# Design review of an antibody Fv against a KH type-2 domain protein

The target was a vertebrate KH type-2 domain-containing protein, possibly a single domain of it. Its binding site combined a strand surface of mixed hydrophobic and charged residues, part of a helix with its adjoining loop, and a hydrophobic C-terminal tail.

Target sequence: MAVQISKKRKFVADGIFKAELNEFLTRELAEDGYSGVEVRVTPTRTEIIILATRTQNVLGEKGRRIRELTAVVQKRFGFPEGSVEVRDGWVIF

Starting Fv: VH: EVQLVQSGAEVKKPGSSVKVSCKASGGIFSRYGYSWVRQAPGQGLEWMGGIILSFGITNYAQKFQGRVTITADESTSTAYMELSSLRSEDTAVYYCARANIEEHVIDSWGQGTLVTVSS VL: NFMLTQPHSVSESPGKTVTISCTRSSGSIGEAYVYWYQQRPGSAPTTVIYRNDERASGVPDRFSGSIDSSSNSASLTISGLKTEDEADYYCQSLDDDTESAVFGGGTKLTVL

Folding the sequences together gives this model.
Amino acid sequence: MAVQISKKRKFVADGIFKAELNEFLTRELAEDGYSGVEVRVTPTRTEIIILATRTQNVLGEKGRRIRELTAVVQKRFGFPEGSVEVRDGWVIF
Amino acid sequence: EVQLVQSGAEVKKPGSSVKVSCKASGGIFSRYGYSWVRQAPGQGLEWMGGIILSFGITNYAQKFQGRVTITADESTSTAYMELSSLRSEDTAVYYCARANIEEHVIDSWGQGTLVTVSS
Amino acid sequence: NFMLTQPHSVSESPGKTVTISCTRSSGSIGEAYVYWYQQRPGSAPTTVIYRNDERASGVPDRFSGSIDSSSNSASLTISGLKTEDEADYYCQSLDDDTESAVFGGGTKLTVL
Repeated sequence: MAVQISKKRKFVADGIFKAELNEFLTRELAEDGYSGVEVRVTPTRTEIIILATRTQNVLGEKGRRIRELTAVVQKRFGFPEGSVEVRDGWVIF
Repeated sequence: EVQLVQSGAEVKKPGSSVKVSCKASGGIFSRYGYSWVRQAPGQGLEWMGGIILSFGITNYAQKFQGRVTITADESTSTAYMELSSLRSEDTAVYYCARANIEEHVIDSWGQGTLVTVSS
Repeated sequence: NFMLTQPHSVSESPGKTVTISCTRSSGSIGEAYVYWYQQRPGSAPTTVIYRNDERASGVPDRFSGSIDSSSNSASLTISGLKTEDEADYYCQSLDDDTESAVFGGGTKLTVL
């Protein structure tokens, strides 16, 4: 069932979501040098960009770990299948 | 390419400060990182620090901690580096570099700003 | 804390192949991505290789990057050398302990 919410409620819900996502990722990626998260919503999906200093550990062999993280985030936060993607980002440059 | 335009060369006295600007064009400013790298005459590249505005992250090389301040102004698409308590050893070309955070790559470099510290 | 050590200079003839090494002093070279930058005299640096072995946009395929865990080093290899390849080359990696970018000392490539 699709639920439409007001722009004001969506803005607040997005802020709560980002805070809860950040808390979850802080714990999940504590040993990977987690530094932050950015959430980008597009018409077709939500992109979640994770910053961590040990980028190769977050990605995992052939991207396995970041796909596992995507699945965990999808289930934990109630995203429909295929509507969310977790990506790694470059934290130090 | 000409997407990062830095402020002009400066001549400074020891003990003063310098603030170099780096105006970015193209793309959404807050989605990139902005790094500062300097190069003394005849020397190699030395990282000073960087900023990612959208993540609220600023990093400084330990050598410059306490003397360098890196900021950005989204409304003008401009990154800044300020170096205080200047010494003759700070004479260098200062480069800004733009990082595509998602691609893990520096995709653009500014033209460089020569800062000369002399009495 | 670690350092990246490069040879001070290398030289080779046009058409030949050169390899520039970048050795990490402590910790594993595979711990973080390695990047390579080219700087021609009087010019700003440009990115040649990112993420160990990926070529930046516009970089010819005769440039390649590699990692060697046994020697704890990265390498930039340039085949089919051209005189326009004369430049300084810098490797760079991340020190996650200090959250800092670390540059190698640079290598001057001469094509003669």

All structures and outcomes here were computed, and none came from measurement. Numbering is sequential along each chain rather than by an antibody scheme; binder residues carry VH or VL, and unprefixed residues belong to the target.

In the starting model, VH surrounded tail residues W90 and F93 and reached across the strands at I49 and L51. VL met W90, I92 and the stretch from T53 to Q56. Each mutant was built on and compared with the baseline, the best design up to that point.

## The arginines R40, R54 and R87

The first mutant combined VH I51F/E102F with VL D96E. VH I51 had grazed F93, VH E102 had formed salt bridges with R40 and R87 while lying against I49, and VL D96 had paired with R54. All told, this mutant was predicted to bind more weakly. It gave no reliable pose, so contacts could not show which substitution was responsible.

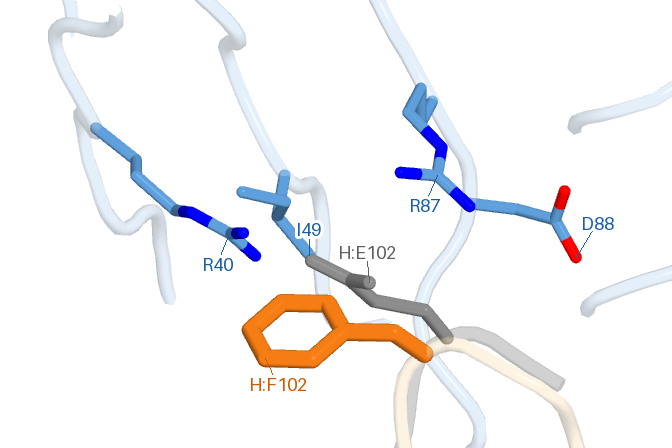
VH E102F is shown with target R40, I49, R87 and D88, the old side chain in gray, the new one in orange and the target residues in blue. Dashes in these pictures mark polar contacts in a single prediction; the description keeps to bonds found in a majority of the models.

VH R31D/F55T/E102R reversed two charges near R40 and replaced a ring that had covered G36, V37, E38, I49 and L51. The binder's modelled hold on the target was weaker. The pose was uncertain; lost hydrophobic cover or an arginine facing R40 and R87 could have contributed.

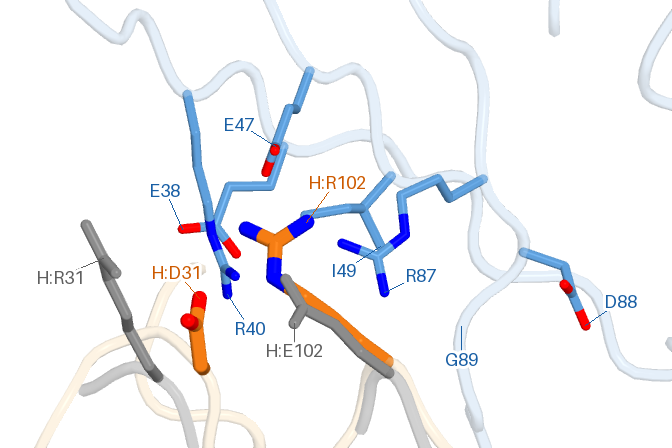
VH E102R and VH R31D are laid onto the earlier design's pose, near target E38, R40, E47 and R87.

VL D96V replaced the CDR-L3 aspartate that had formed a salt bridge with R54. Relative to the baseline, it made the predicted interaction stronger, and it was carried forward. The valine rested against T53 and R54, suggesting that nonpolar contact served here at least as well as a charge pair. Elsewhere, VH R31 gained a salt bridge with E38 and VH E102 lost its bridge with R87, so the cause may not have been purely local.

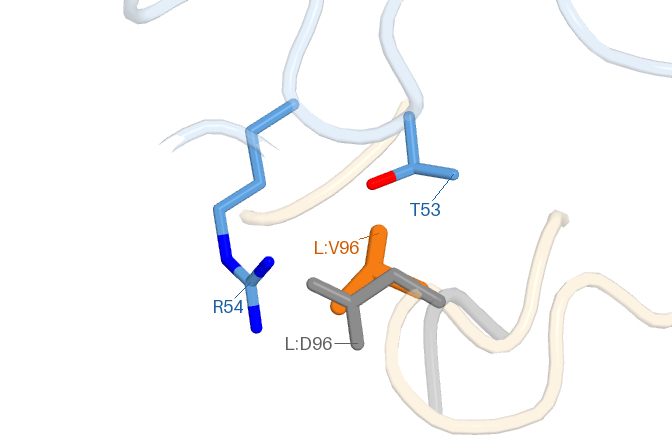
VL D96V is shown beside target T53 and R54.

VH E102I removed the CDR-H3 glutamate and its remaining salt bridge with R40. The computed affinity exceeded that of the baseline, and the substitution was kept. The isoleucine lay against I49. An aliphatic side chain probably suited this hydrophobic spot because it avoided the cost of stripping water from a carboxylate.

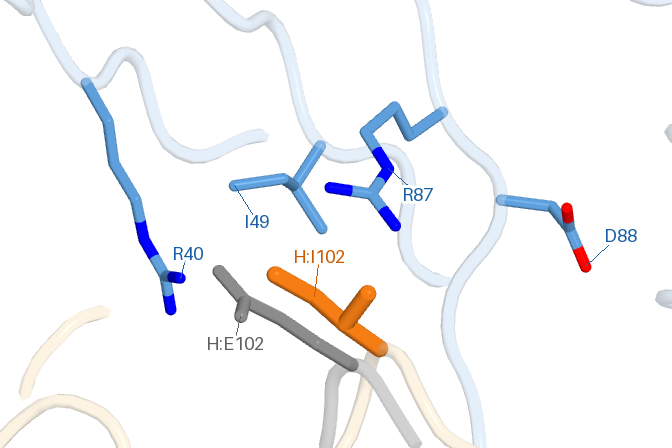
VH E102I is shown among target R40, I49, R87 and D88.

## CDR-H2 and its neighbours

VH R31H/I52V came together with VL V96L. VH R31 had pressed against the like-charged R40, VH I52 against F93, and VL V96 against T53 and R54. Overall, the mutant was expected to bind more strongly, and it became the baseline. VH H31 touched R40 and made a backbone hydrogen bond to it, VH V52 met V91 and F93, and VL L96 lay along R54. Hydrogen bonds from VH H104 to D88 and from the VL G30 backbone to Q56 were lost. Relief of charge repulsion may have helped, but no substitution was tested alone.

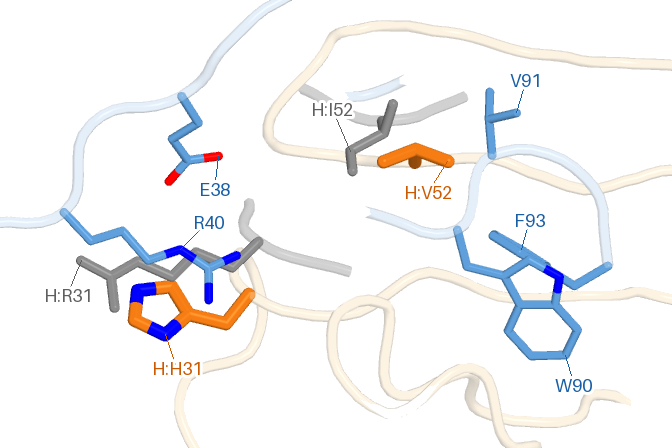
VH I52V and VH R31H are shown with target E38, R40, W90, V91 and F93.

VH I57K placed a lysine where isoleucine had only brushed S35, L51 and V91. The predicted hold on the target was essentially unchanged, and the baseline stayed. The lysine leaned on S35, and this peripheral position probably left its charge in solvent.

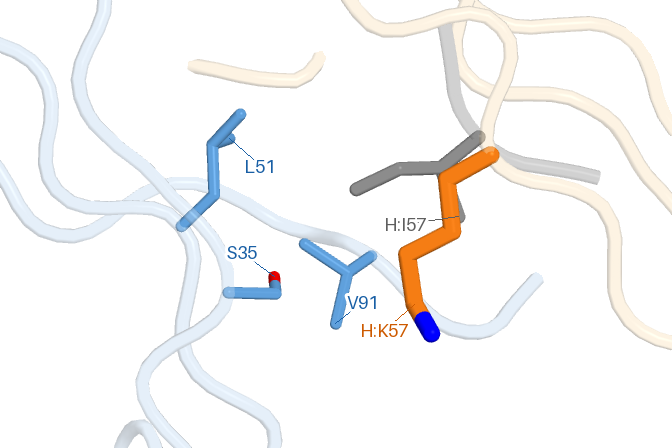
VH I57K is shown near target S35, L51 and V91.

VH I51V/S54Y/F55W altered a faint contact with F93, a hydrogen bond to E38 and the ring covering G36, V37 and L51, respectively. Against the baseline, it made the modelled interaction far weaker. No dependable pose emerged. Two larger aromatics side by side may have crowded the strand surface.

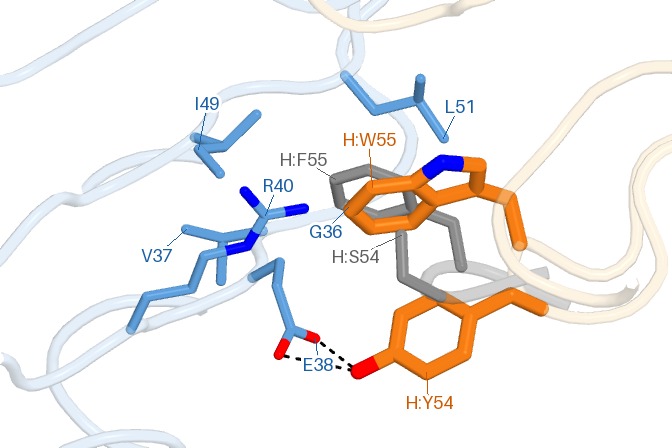
VH F55W and VH S54Y are shown with target G36, V37, E38, R40, I49 and L51.

## Around the C-terminal tail

VH Y34D/S35E was paired with VL L94I. VH Y34 had skimmed F93, VH S35 had contacted F93 and hydrogen-bonded to its backbone, and VL L94 had rested on I92. The predicted affinity trailed far behind that of the baseline. The complex could not be modelled with confidence, but placing two carboxylates near the F93 ring was a plausible cause.

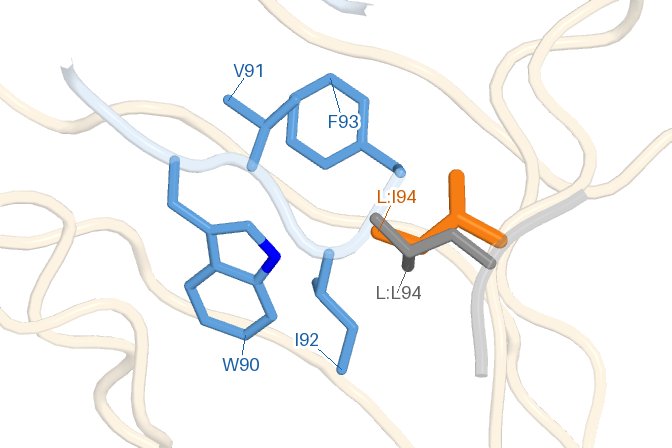
VL L94I is shown with target W90, V91, I92 and F93.

VH N100D changed a CDR-H3 residue in marginal contact with W90. On balance, the mutant was computed to bind about as well as the baseline, and it was not retained. The aspartate remained just as marginal, which probably explained the tolerance. A new hydrogen bond from VL E99 to T53 brought no evident benefit.

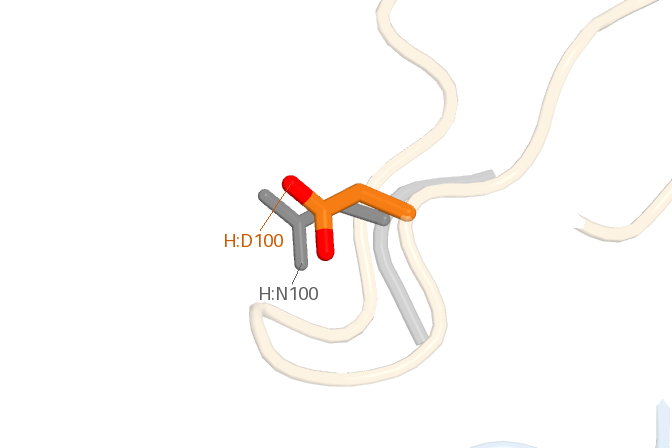
VH N100D is shown with no target residue close enough to be drawn.

VH I101N changed the next residue, which had nestled against W90 and shared a backbone-to-backbone hydrogen bond with it. The binder's expected hold was far weaker. With no trustworthy pose, the new contacts were unknown. Asparagine can offer the same backbone bond, so the loss suggested that the hydrophobic side chain helped seat the loop on W90.

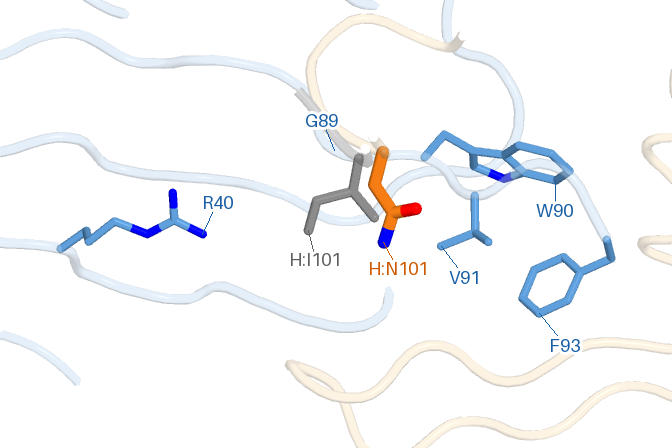
VH I101N is shown with target R40, G89, W90, V91 and F93.

## The strand surface and the helix edge

VH F55M/I102D with VL L96W changed three nonpolar contacts: VH F55 on G36, V37 and L51, VH I102 on I49, and VL L96 on R54. Compared with the baseline, the predicted interaction was far weaker, and the binder could not be placed reliably. An acid beside I49 may have undone the earlier gain from VH E102I, although either other substitution could also have hurt.

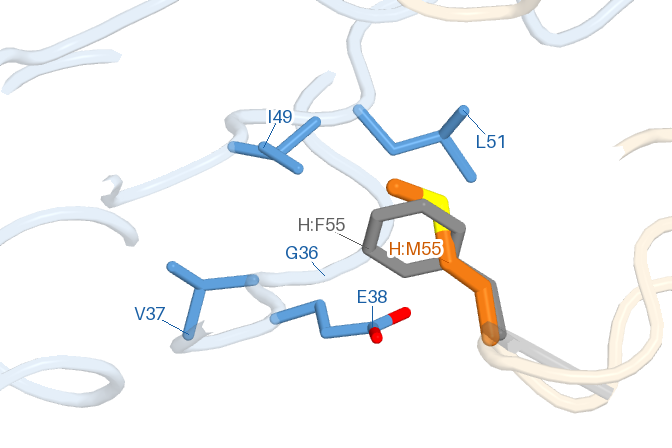
VH F55M is laid onto the earlier design's pose, with target G36, V37, E38, I49 and L51.

VL E31D/Y33P/E99P involved two light-chain loops. VL E31 had just reached Q56, VL Y33 had lain against it, and VL E99 had contacted I92. The computed affinity roughly equalled that of the baseline, which was retained. VL D31 and VL P33 made no lasting target contact, while VL P99 still met I92. The Q56 contacts therefore seemed dispensable, unless opposing effects had cancelled.

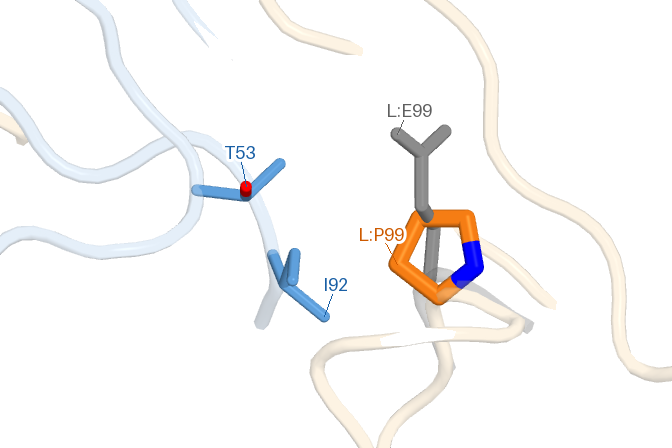
VL E99P is shown beside target T53 and I92.

VH F55R exchanged only the ring over G36, V37 and L51. All told, the mutant was predicted to bind far more weakly. Of those contacts, arginine kept just L51, and a restored hydrogen bond from VH H104 to D88 did not compensate. A flat nonpolar ring probably fitted the shallow surface at G36 better than a flexible charged chain, in keeping with the losses in every combined mutant that replaced VH F55.

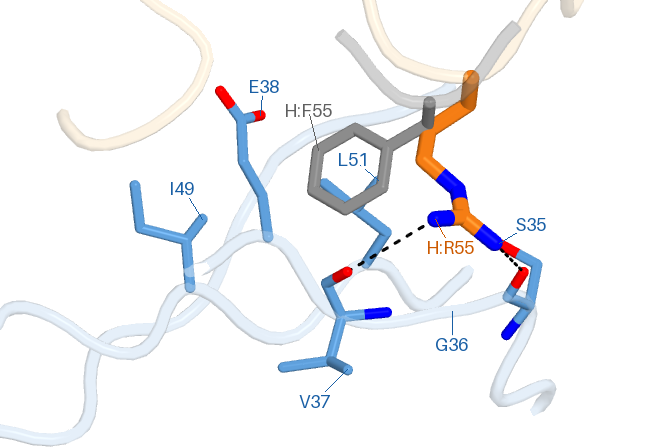
VH F55R is shown with target S35, G36, V37, E38, I49 and L51.

## CDR-L3 between R54 and the tail

VL L96T shortened the side chain lying along R54 and added a hydroxyl. The modelled hold on the target was weaker. Threonine only grazed T53 and R54, and VL D97 lost its salt bridge with R54, although VH H104 regained its bond to D88. Together with the earlier valine result, this suggested that an aliphatic residue supported the stem of R54, with leucine perhaps positioning it for the neighbouring aspartate.

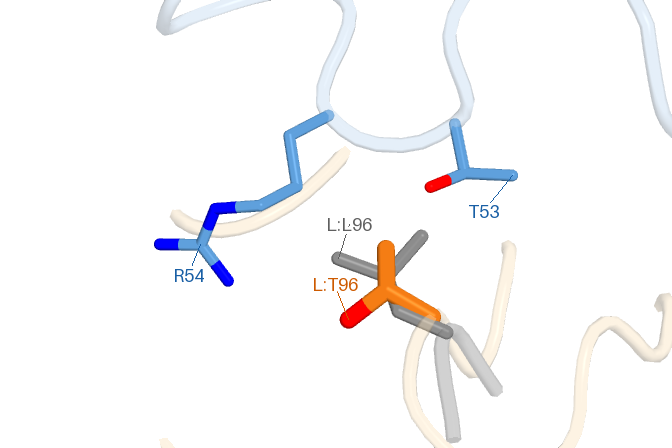
VL L96T is shown beside target T53 and R54.

VH H31R/V52I restored two starting residues and was combined with VL L94D. VH H31 had contacted R40, VH V52 had met V91 and F93, and VL L94 had rested on I92. Relative to the baseline, the predicted interaction was stronger, and all three substitutions were kept. VL D94 still touched I92 and added a hydrogen bond to W90. VH R31 again sat near the like-charged R40, and VH I52 contacted F93. VH H104 also recovered its bond to D88, and VL Y33 reached T55. The new bond to W90 was an appealing explanation, but VL L94D was never tested alone.

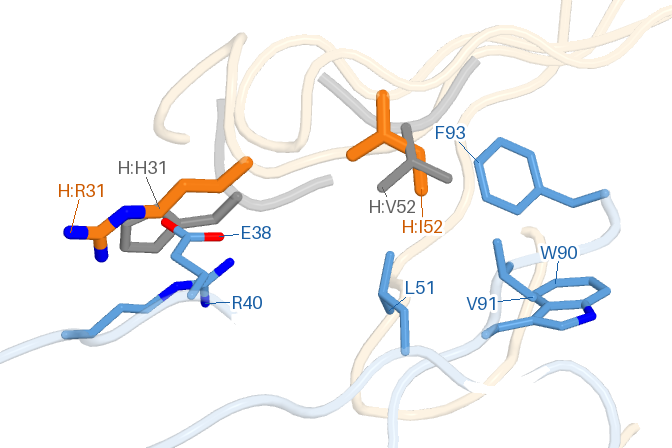
VH V52I and VH H31R are shown with target E38, R40, L51, W90, V91 and F93.

## The whole interface

That last mutant was the best design overall. It differed from the start by VH E102I and VL L94D/D96L, and was predicted to bind far more strongly, with a confidently modelled interface.

Final Fv: VH: EVQLVQSGAEVKKPGSSVKVSCKASGGIFSRYGYSWVRQAPGQGLEWMGGIILSFGITNYAQKFQGRVTITADESTSTAYMELSSLRSEDTAVYYCARANIIEHVIDSWGQGTLVTVSS VL: NFMLTQPHSVSESPGKTVTISCTRSSGSIGEAYVYWYQQRPGSAPTTVIYRNDERASGVPDRFSGSIDSSSNSASLTISGLKTEDEADYYCQSDDLDTESAVFGGGTKLTVL

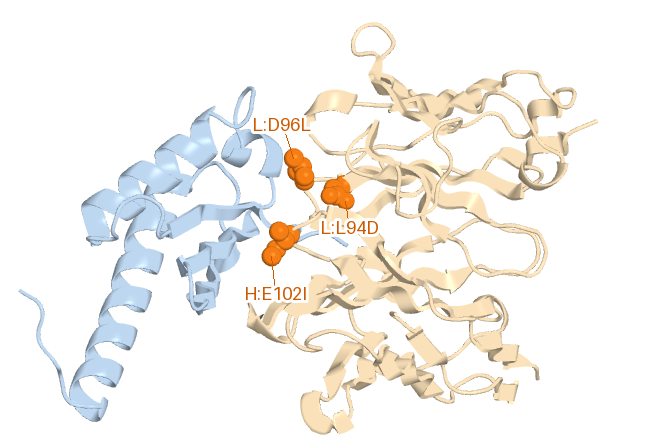
The whole final complex is shown with the target in pale blue, the binder in pale orange and the side chains that differ from the start as orange spheres.

The predictions favored two hydrophobic anchors: phenylalanine at VH 55 over the G36–L51 patch, and isoleucine at VH 101 against W90. They also favored aliphatic side chains at VH 102, against I49, and at VL 96, along R54. Acids sat next to these two positions in the final model, with VH E103 pairing with R87 and VL D97 with R54. Aspartate at VL 94 offered W90 a hydrogen-bond partner, though its support came only from a combined mutant. VH W47, VH A99, VH H104 and VL Y35 lined the tail but were never varied.

VH 57, VH 100 and the VL residues facing Q56 appeared to tolerate the changes tried. The predictions argued against polar or charged replacements at either anchor and against threonine at VL 96. Less certainly, they also disfavored acids beside F93 and extra bulk at the tip of CDR-H2.